A tryptophan in a loop, flanked by acidic residues, is the landmark of this site on 6-phosphogluconolactonase from Kocuria. The binder is a nanobody, mutated one position at a time, and each mutant is compared with the baseline, the best design so far. All structures and binding changes here come from computation, with nothing measured at the bench.

Target sequence: MRAHDRPVPRLVPHADDDRLAEDTARRILEVLERAQDERGEATIALTGGGMGTRVIREVATHPDAQLVDWSRVNVWWSDERFLPGTDPERNGVQAADAWNESLALTWDRVHPVAGADEIDTVDAAAADYRDELAAAAAAEDSLTGLPYVDLALLSLGPDTHVASLFPGRQDVLRHDEPVFAVTDSPKPPPERVTMSLATINSADRVWLLVSGAAKADALAHIRRGTSPVAAPGSAVRGMHETLWLVTEDALPGVPQDPAEDIG

Starting nanobody: QVKLEESGGGLVQAGGSLRLSCAASGSLDSIGIMGWFRQAPGKEREFVADIKLKNDKTYYADSVKGRFTIYRDNYKNTVYLQMNSLKPEDTAVYYCNARDPAGRDQYWGQGTQVTVSS

The two are predicted to dock like this:
């Protein structure tokens, strides 16, 4: 399905980080429960970052978490830092810390990126993750070479990056591989494994977290609908839903005066 | 919880071979990765090899590639490390390790000494 056939992003404002995290967690649980009602399982691609990790914690502690069969939830990462497998800066480690054994996930359905102690190069780690995606796709008889993903959850960087797709780089447009290595990242650590835009956009739903006033310029930038290379966050689109889940202090033209809030 | 029992360590001449075993017992539902680390005197513990239980995919530290092989017994909760072409630099205490798939929860064995004489 092409980008013009996809729903335009819908902006969902929240008064602060607490309400953003709580609402996002509730929405995640609804998506996962519905997916399991329809298909007997659910698949989510996670991200890192402060709010991305906090949302996982809110899911894990939410009363409605018990309505999801976590043994039938598949977990992927949209990007990962190429660091040793137990490094606290890894998105996977931070996610596991956040759910803190509160979710009954099973080992055959959680898909971490190989760590730098396990594999020699970031390119090899990307290839390894591509092989894992392909195996999951084959197990569900996918014709696209990708597993079905109900939700890809992303965080918007202050430079508009998503996953490890950084502005000003031609690899933002790369579509020859569903997952690839990034080197010389402007944000440490320099080596990352990332899903391509095409892989992210193959998800049924794509949600973009935009937390805090520091993201206001980035949010304004992606709202202008610029090129993917100039603003990678502007290019994310789910097959059937794209949400921008934002705090009010990140909205362009949202003053410190609440009377101008159009929420 | 998870208990890990290593065996198979010992003294061997350079160029020789040993096979380490690690038997896991207890609450194994969340364990998705089993493997080996080693620690030589005065050094930090370092990764040697692991195996992903969902698909038997194996990973090796660069220093042991081509010489060590990790595999498991499909009928037991046991992981093996076949160590060939051993060098004096391989001398260390070898620890079995088990982890959840994301790598957060870790369990360790007591360790087994491997000594490679020149």
């Amino acid at each position: 399905m092409r980008a013009h056939d996809r729903p335009v992003p819908r902006l969902v404002p929240h008064a602060d980080d607490d309400r953003l995290a709580e609402d996002t967690a509730r929405r995640i649980l609804e998506v996962l429960e519905r997916a399991q009602d329809e298909r007997g399982e659910a698949t989510i691609a996670l991200t890192g970052g402060g709010m991305g990790t906090r949302v996982i914690r809110e899911v894990a502690t939410h009363p409605d978490a018990q309505l999801v069969d976590w043994s039938r939830v598949n977990v992927w990462w949209s990007d990962e830092r190429f660091l040793p497998g137990t490094d606290p800066e890894r998105n996977g480690v931070q996610a596991a810390d956040a759910w803190n054994e509160s979710l009954a996930l099973t080992w055959d359905r959680v898909h971490p990126v190989a760590g730098a102690d396990e594999i020699d190069t970031v390119d090899a780690a990307a290839a390894d993750y591509r092989d894992e995606l392909a195996a999951a796709a084959a197990a569900e008889d996918s014709l696209t070479g990708l597993p079905y993903v109900d939700l890809a959850l992303l965080s918007l960087g202050p430079d508009t990056h998503v996953a490890s797709l950084f502005p000003g780089r031609q690899d933002v447009l790369r579509h020859d591989e569903p997952v690839f290595a990034v080197t010389d990242s402007p944000k440490p650590p320099p080596e990352r494994v990332t899903m391509s835009l095409a892989t992210i956009n193959s998800a049924d739903r794509v949600w973009l977290l935009v937390s805090g006033a520091a993201k206001a310029d980035a949010l304004a930038h992606i709202r202008r609908g610029t090129s993917p290379v100039a603003a990678p966050g502007s290019a994310v689109r789910g097959m059937h839903e794209t949400l921008w889940l934002v705090t009010e202090d990140a909205l362009p033209g949202v003053p410190q005066d609440p009377a101008e809030d159009i929420g | 919880q998870v208990k890990l029992e290593e065996s198979g360590g010992g003294l061997v001449q350079a160029g020789g071979s040993l096979r380490l075993s690690c038997a896991a017992s207890g609450s194994l539902d969340s364990i998705g990765i089993m493997g080996w680390f080693r620690q030589a005197p005065g050094k930090e513990r370092e990764f040697v090899a692991d195996i992903k239980l969902k698909n038997d995919k194996t990973y090796y530290a660069d220093s042991v590639k081509g010489r060590f092989t990790i595999y498991r017994d499909n009928y037991k909760n046991t992981v093996y490390l076949q160590m060939n072409s051993l060098k004096p630099e391989d001398t260390a205490v070898y620890y079995c390790n088990a982890r959840d798939p994301a790598g957060r929860d870790q369990y360790w064995g007591q360790g087994t000494q491997v000594t490679v004489s020149s």

Residues are numbered sequentially along each chain, with no antibody numbering scheme. In the starting model, the nanobody's L53, K54 and P101 gather around that tryptophan, the target's W107. The nanobody also forms salt bridges from K52 and R99 to the target's E118, from K54 to E132, from K57 to D128, from K65 to D120, and from R104 to D97 and E101.

The first mutant is P101S, in CDR3, and its predicted effect on binding is a large reduction. In the baseline, the proline ring lies against the target's W107 and V110. With serine, the model cannot place the nanobody reliably, so there are no new contacts to read. Proline offers a nonpolar surface and stiffens its loop, and a small polar residue probably gives up both benefits.

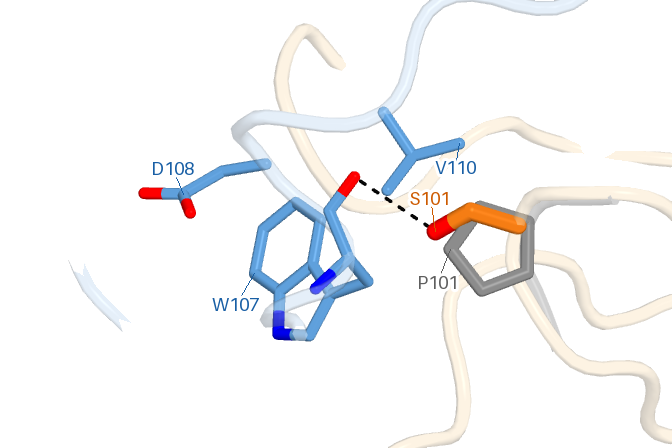
P101S beside the target's W107, D108 and V110, with the old side chain in gray, the new one in orange and target residues in blue. Only one of the repeated predictions is pictured each time, with dashes for its possible hydrogen bonds; the text goes by what most predictions agree on, which may be fewer bonds.

K57L, in CDR2, comes out far below the baseline in predicted binding. The lysine forms a salt bridge with D128, on a target helix, while the mutant has no dependable docked structure. Leucine cannot pair with a carboxylate, which suggests that the charge matters here.

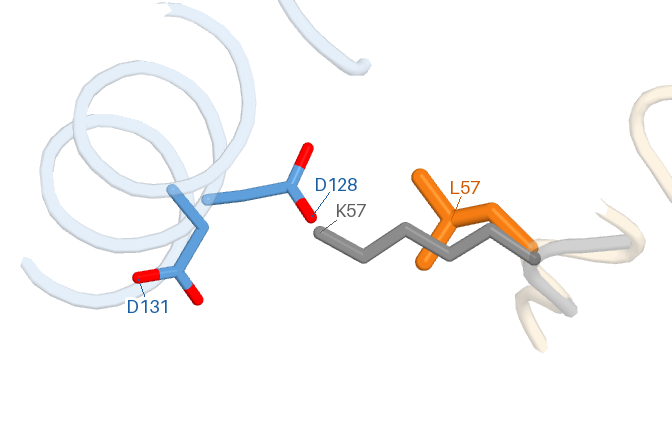
K57L laid onto the baseline's pose, with the target's D128 and D131.

G32Y, in CDR1, is expected to strongly disfavor complex formation. The glycine only grazes the target's W107. An aromatic neighbor for a tryptophan can look attractive, but the tyrosine mutant yields no trustworthy complex. There may be no room for a ring, or the loop may need glycine's backbone freedom.

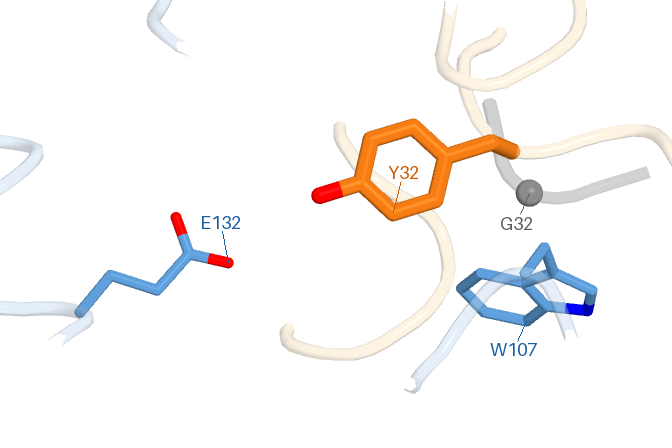
G32Y with the target's W107 and E132.

Next is L53R, in CDR2, and the prediction is enhanced binding. Leucine rests against the target's W107, and arginine does the same, so the contacts alone do not explain the gain. Arginine's flat, charged tip generally suits an aromatic ring, and positive charge may also help on this acidic surface. L53R enters the baseline.

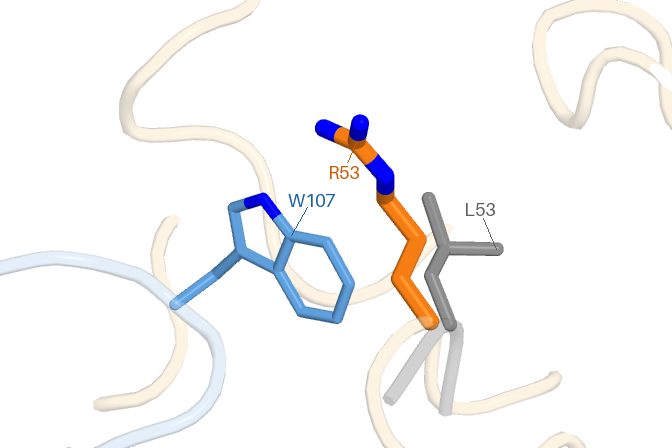
L53R with the target's W107.

What P101S does to predicted binding, now alongside R53, is reduce it. In this baseline the CDR3 proline touches the target's W107, V110 and P112. Serine keeps V110 and hydrogen bonds to the backbone of W107, but no longer packs against W107 or P112. Elsewhere, the nanobody's D29 gains a backbone-to-backbone hydrogen bond with W107, while its F47 and Y59 lose their packing against the target's E118 and D128, respectively. The new hydrogen bonds apparently do not repay the lost packing, and proline stays.

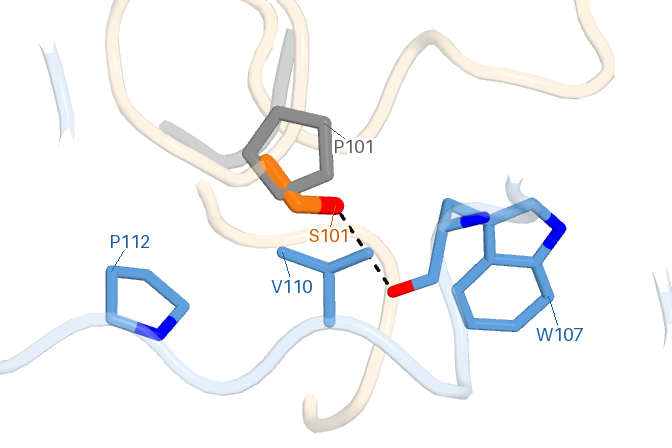
P101S with the target's W107, V110 and P112.

Modelling Y59N, in CDR2, places it far below the baseline. The tyrosine lies across the target's A114, E118 and D128 and hydrogen bonds to D128. No credible binding mode emerges with asparagine. It can form hydrogen bonds too, but probably lacks the reach and broad face needed to link the target's loop and helix.

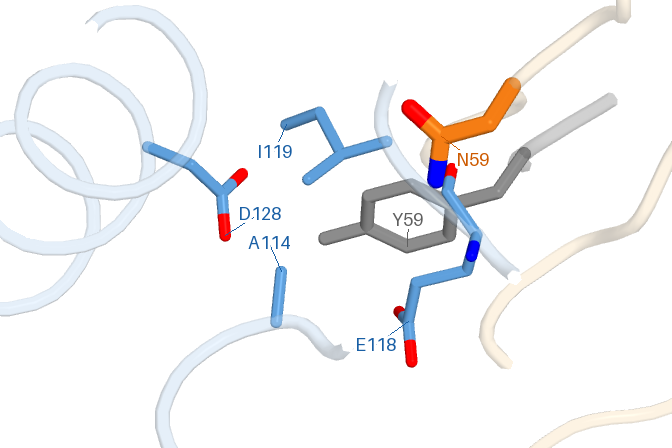
Y59N with the target's A114, E118, I119 and D128.

K57L, this time on the R53 baseline, is predicted to weigh heavily against complex formation. The mutation again removes CDR2's salt bridge to the target's D128, and again the docking becomes uncertain. Extra positive charge elsewhere in the loop seems no substitute for this particular pair.

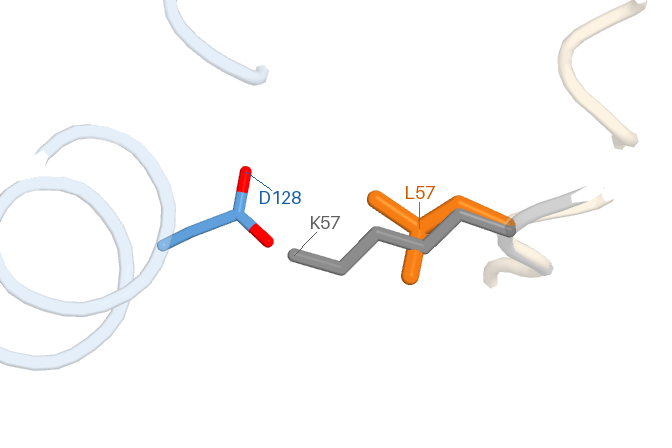
K57L laid onto the baseline's pose, with the target's D128.

For D29L, in CDR1, the computed call is much weaker binding. The aspartate has only marginal contact with the target's W107, and the leucine mutant settles into no reliable pose. So light a contact does not account for the loss. The aspartate may instead help to shape its own loop.

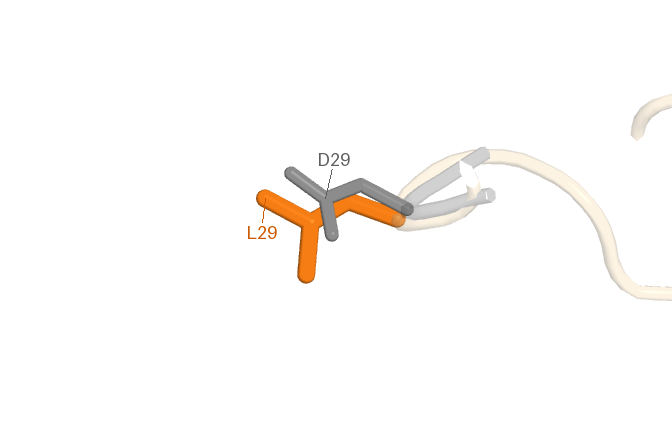
D29L, with no target residue near enough to be drawn.

The predicted effect of G103L, in CDR3, is a steep drop in binding. The glycine brushes the target's G85 and T86, in a loop, and V93, in a helix. Leucine might seem able to build on those light contacts, but it leaves the nanobody's placement unresolved. Crowding is one plausible cause.

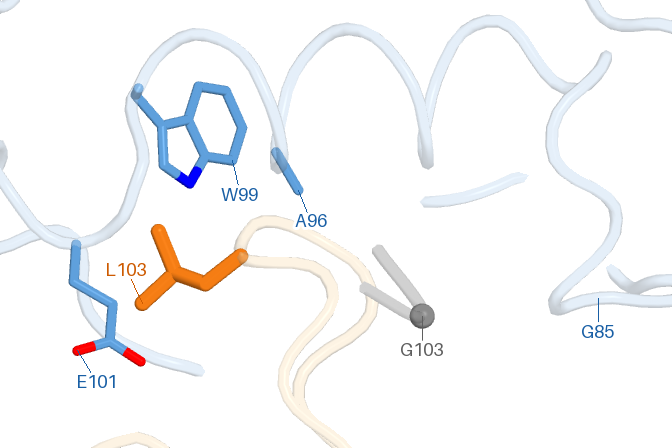
G103L laid onto the baseline's pose, with the target's G85, A96, W99 and E101.

G103N, at the same position, lands far beneath the baseline in the predictions. Glycine's faint contacts with the target's G85, T86 and V93 again give way to an uncertain complex. Since a polar and a nonpolar side chain both fare badly, the likelier requirement is glycine's small size or flexibility.

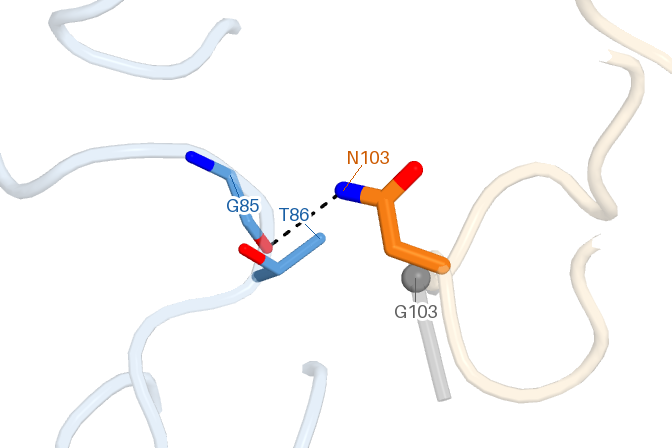
G103N with the target's G85 and T86.

K52R, in CDR2, is predicted to strongly favor complex formation. Lysine and arginine each form a salt bridge with the target's E118, so the change of contacts does not reveal why the gain is large. Arginine reaches slightly farther and can engage both oxygens of a carboxylate, which may make for a better version of the same pair. The baseline now carries R52 and R53.

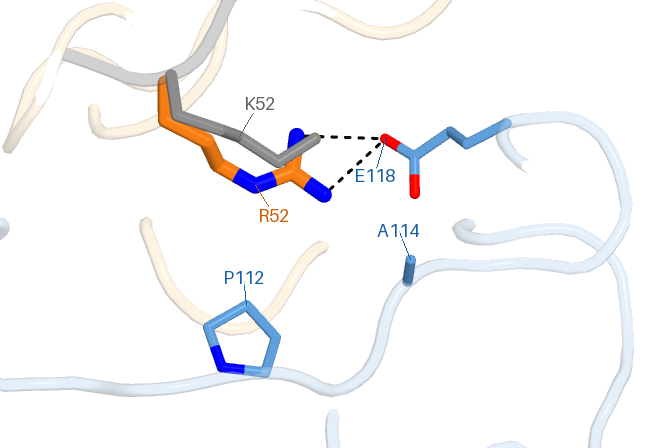
K52R with the target's P112, A114 and E118.

Turning to K54Q, also in CDR2, the prediction is reduced binding. The lysine packs against the target's W107 and D108, hydrogen bonds to H111 and the backbone of V110, and forms a salt bridge with E132. Glutamine preserves the packing but trades all three polar interactions for a hydrogen bond to the backbone of D108. A shorter, neutral side chain seems unable to serve the same partners, so lysine is retained.

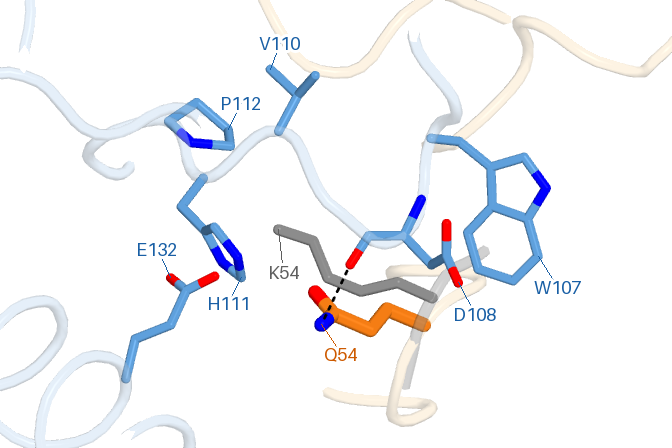
K54Q with the target's W107, D108, V110, H111, P112 and E132.

What G32K does to modelled binding is weaken it sharply. In place of the CDR1 glycine's glancing contact with the target's W107, there is no well-defined complex. Lysine fares as poorly as tyrosine here, which points to a limit on space or backbone shape. Positive charge does not help everywhere, even on an acidic target.

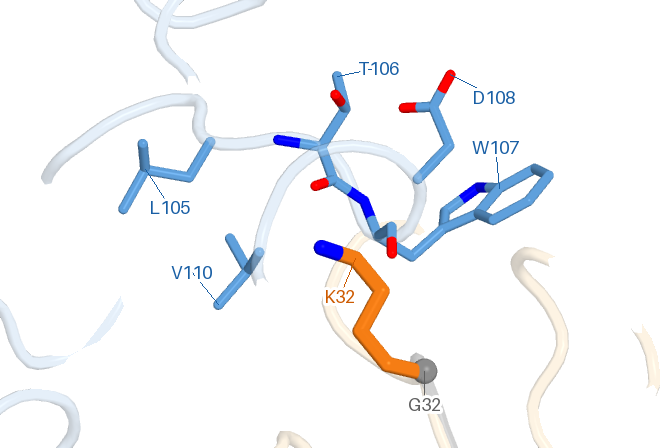
G32K laid onto the baseline's pose, with the target's L105, T106, W107, D108 and V110.

Modelling D105K, in CDR3, places it above the baseline. The aspartate touches the target's T86 in the baseline, and in the starting model it sat close to the like-charged E101. Lysine packs against the target's E101 and forms a salt bridge with it, while the nanobody's R104 loses a hydrogen bond to the target's N100. The new charge pair appears to outweigh that loss, and D105K is kept.

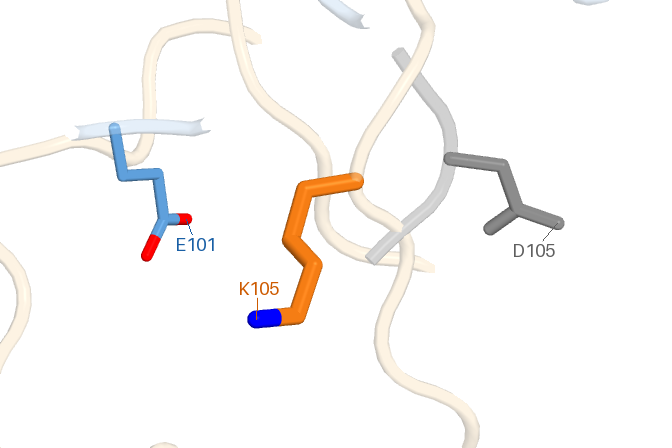
D105K with the target's E101, the previous binder laid onto the new pose.

The best design overall combines K52R, L53R and D105K. It is predicted to bind far better than the starting nanobody, and its interface is modelled with confidence.

Final nanobody: QVKLEESGGGLVQAGGSLRLSCAASGSLDSIGIMGWFRQAPGKEREFVADIRRKNDKTYYADSVKGRFTIYRDNYKNTVYLQMNSLKPEDTAVYYCNARDPAGRKQYWGQGTQVTVSS

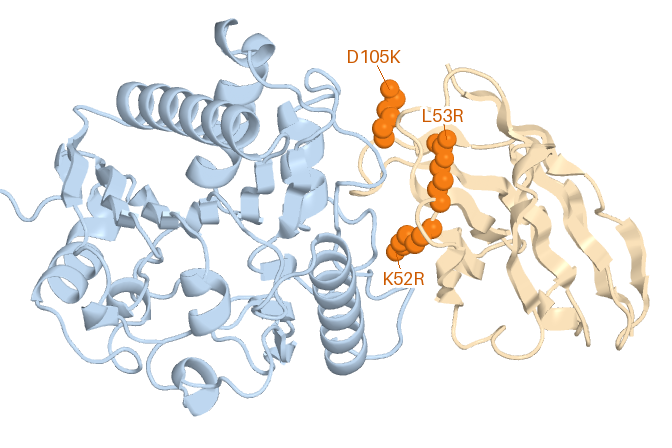
The whole final complex, with the target in pale blue, the nanobody in pale orange and the side chains that differ from the start as orange spheres.

Against this target, the predictions favor long, positive side chains placed where they meet a specific partner. On the nanobody, that means arginine at 52 for the target's E118, lysine at 54 for E132 and the nearby loop, lysine at 57 for D128, and lysine at 105 for E101. Around the target's W107, they favor arginine at binder position 53 and proline at 101, while tyrosine at 59 spans the target's A114, E118 and D128. The nanobody's F47, K65, R99 and R104 also contribute contacts, though their importance is untested.

The predictions argue against neutralizing the nanobody's K54 or K57, and against swapping its P101 or Y59 for a smaller polar residue. They also favor keeping its G32 and G103 as glycine and its D29 as aspartate rather than leucine: at these positions, a light touch on the target does not mean a residue is free to change.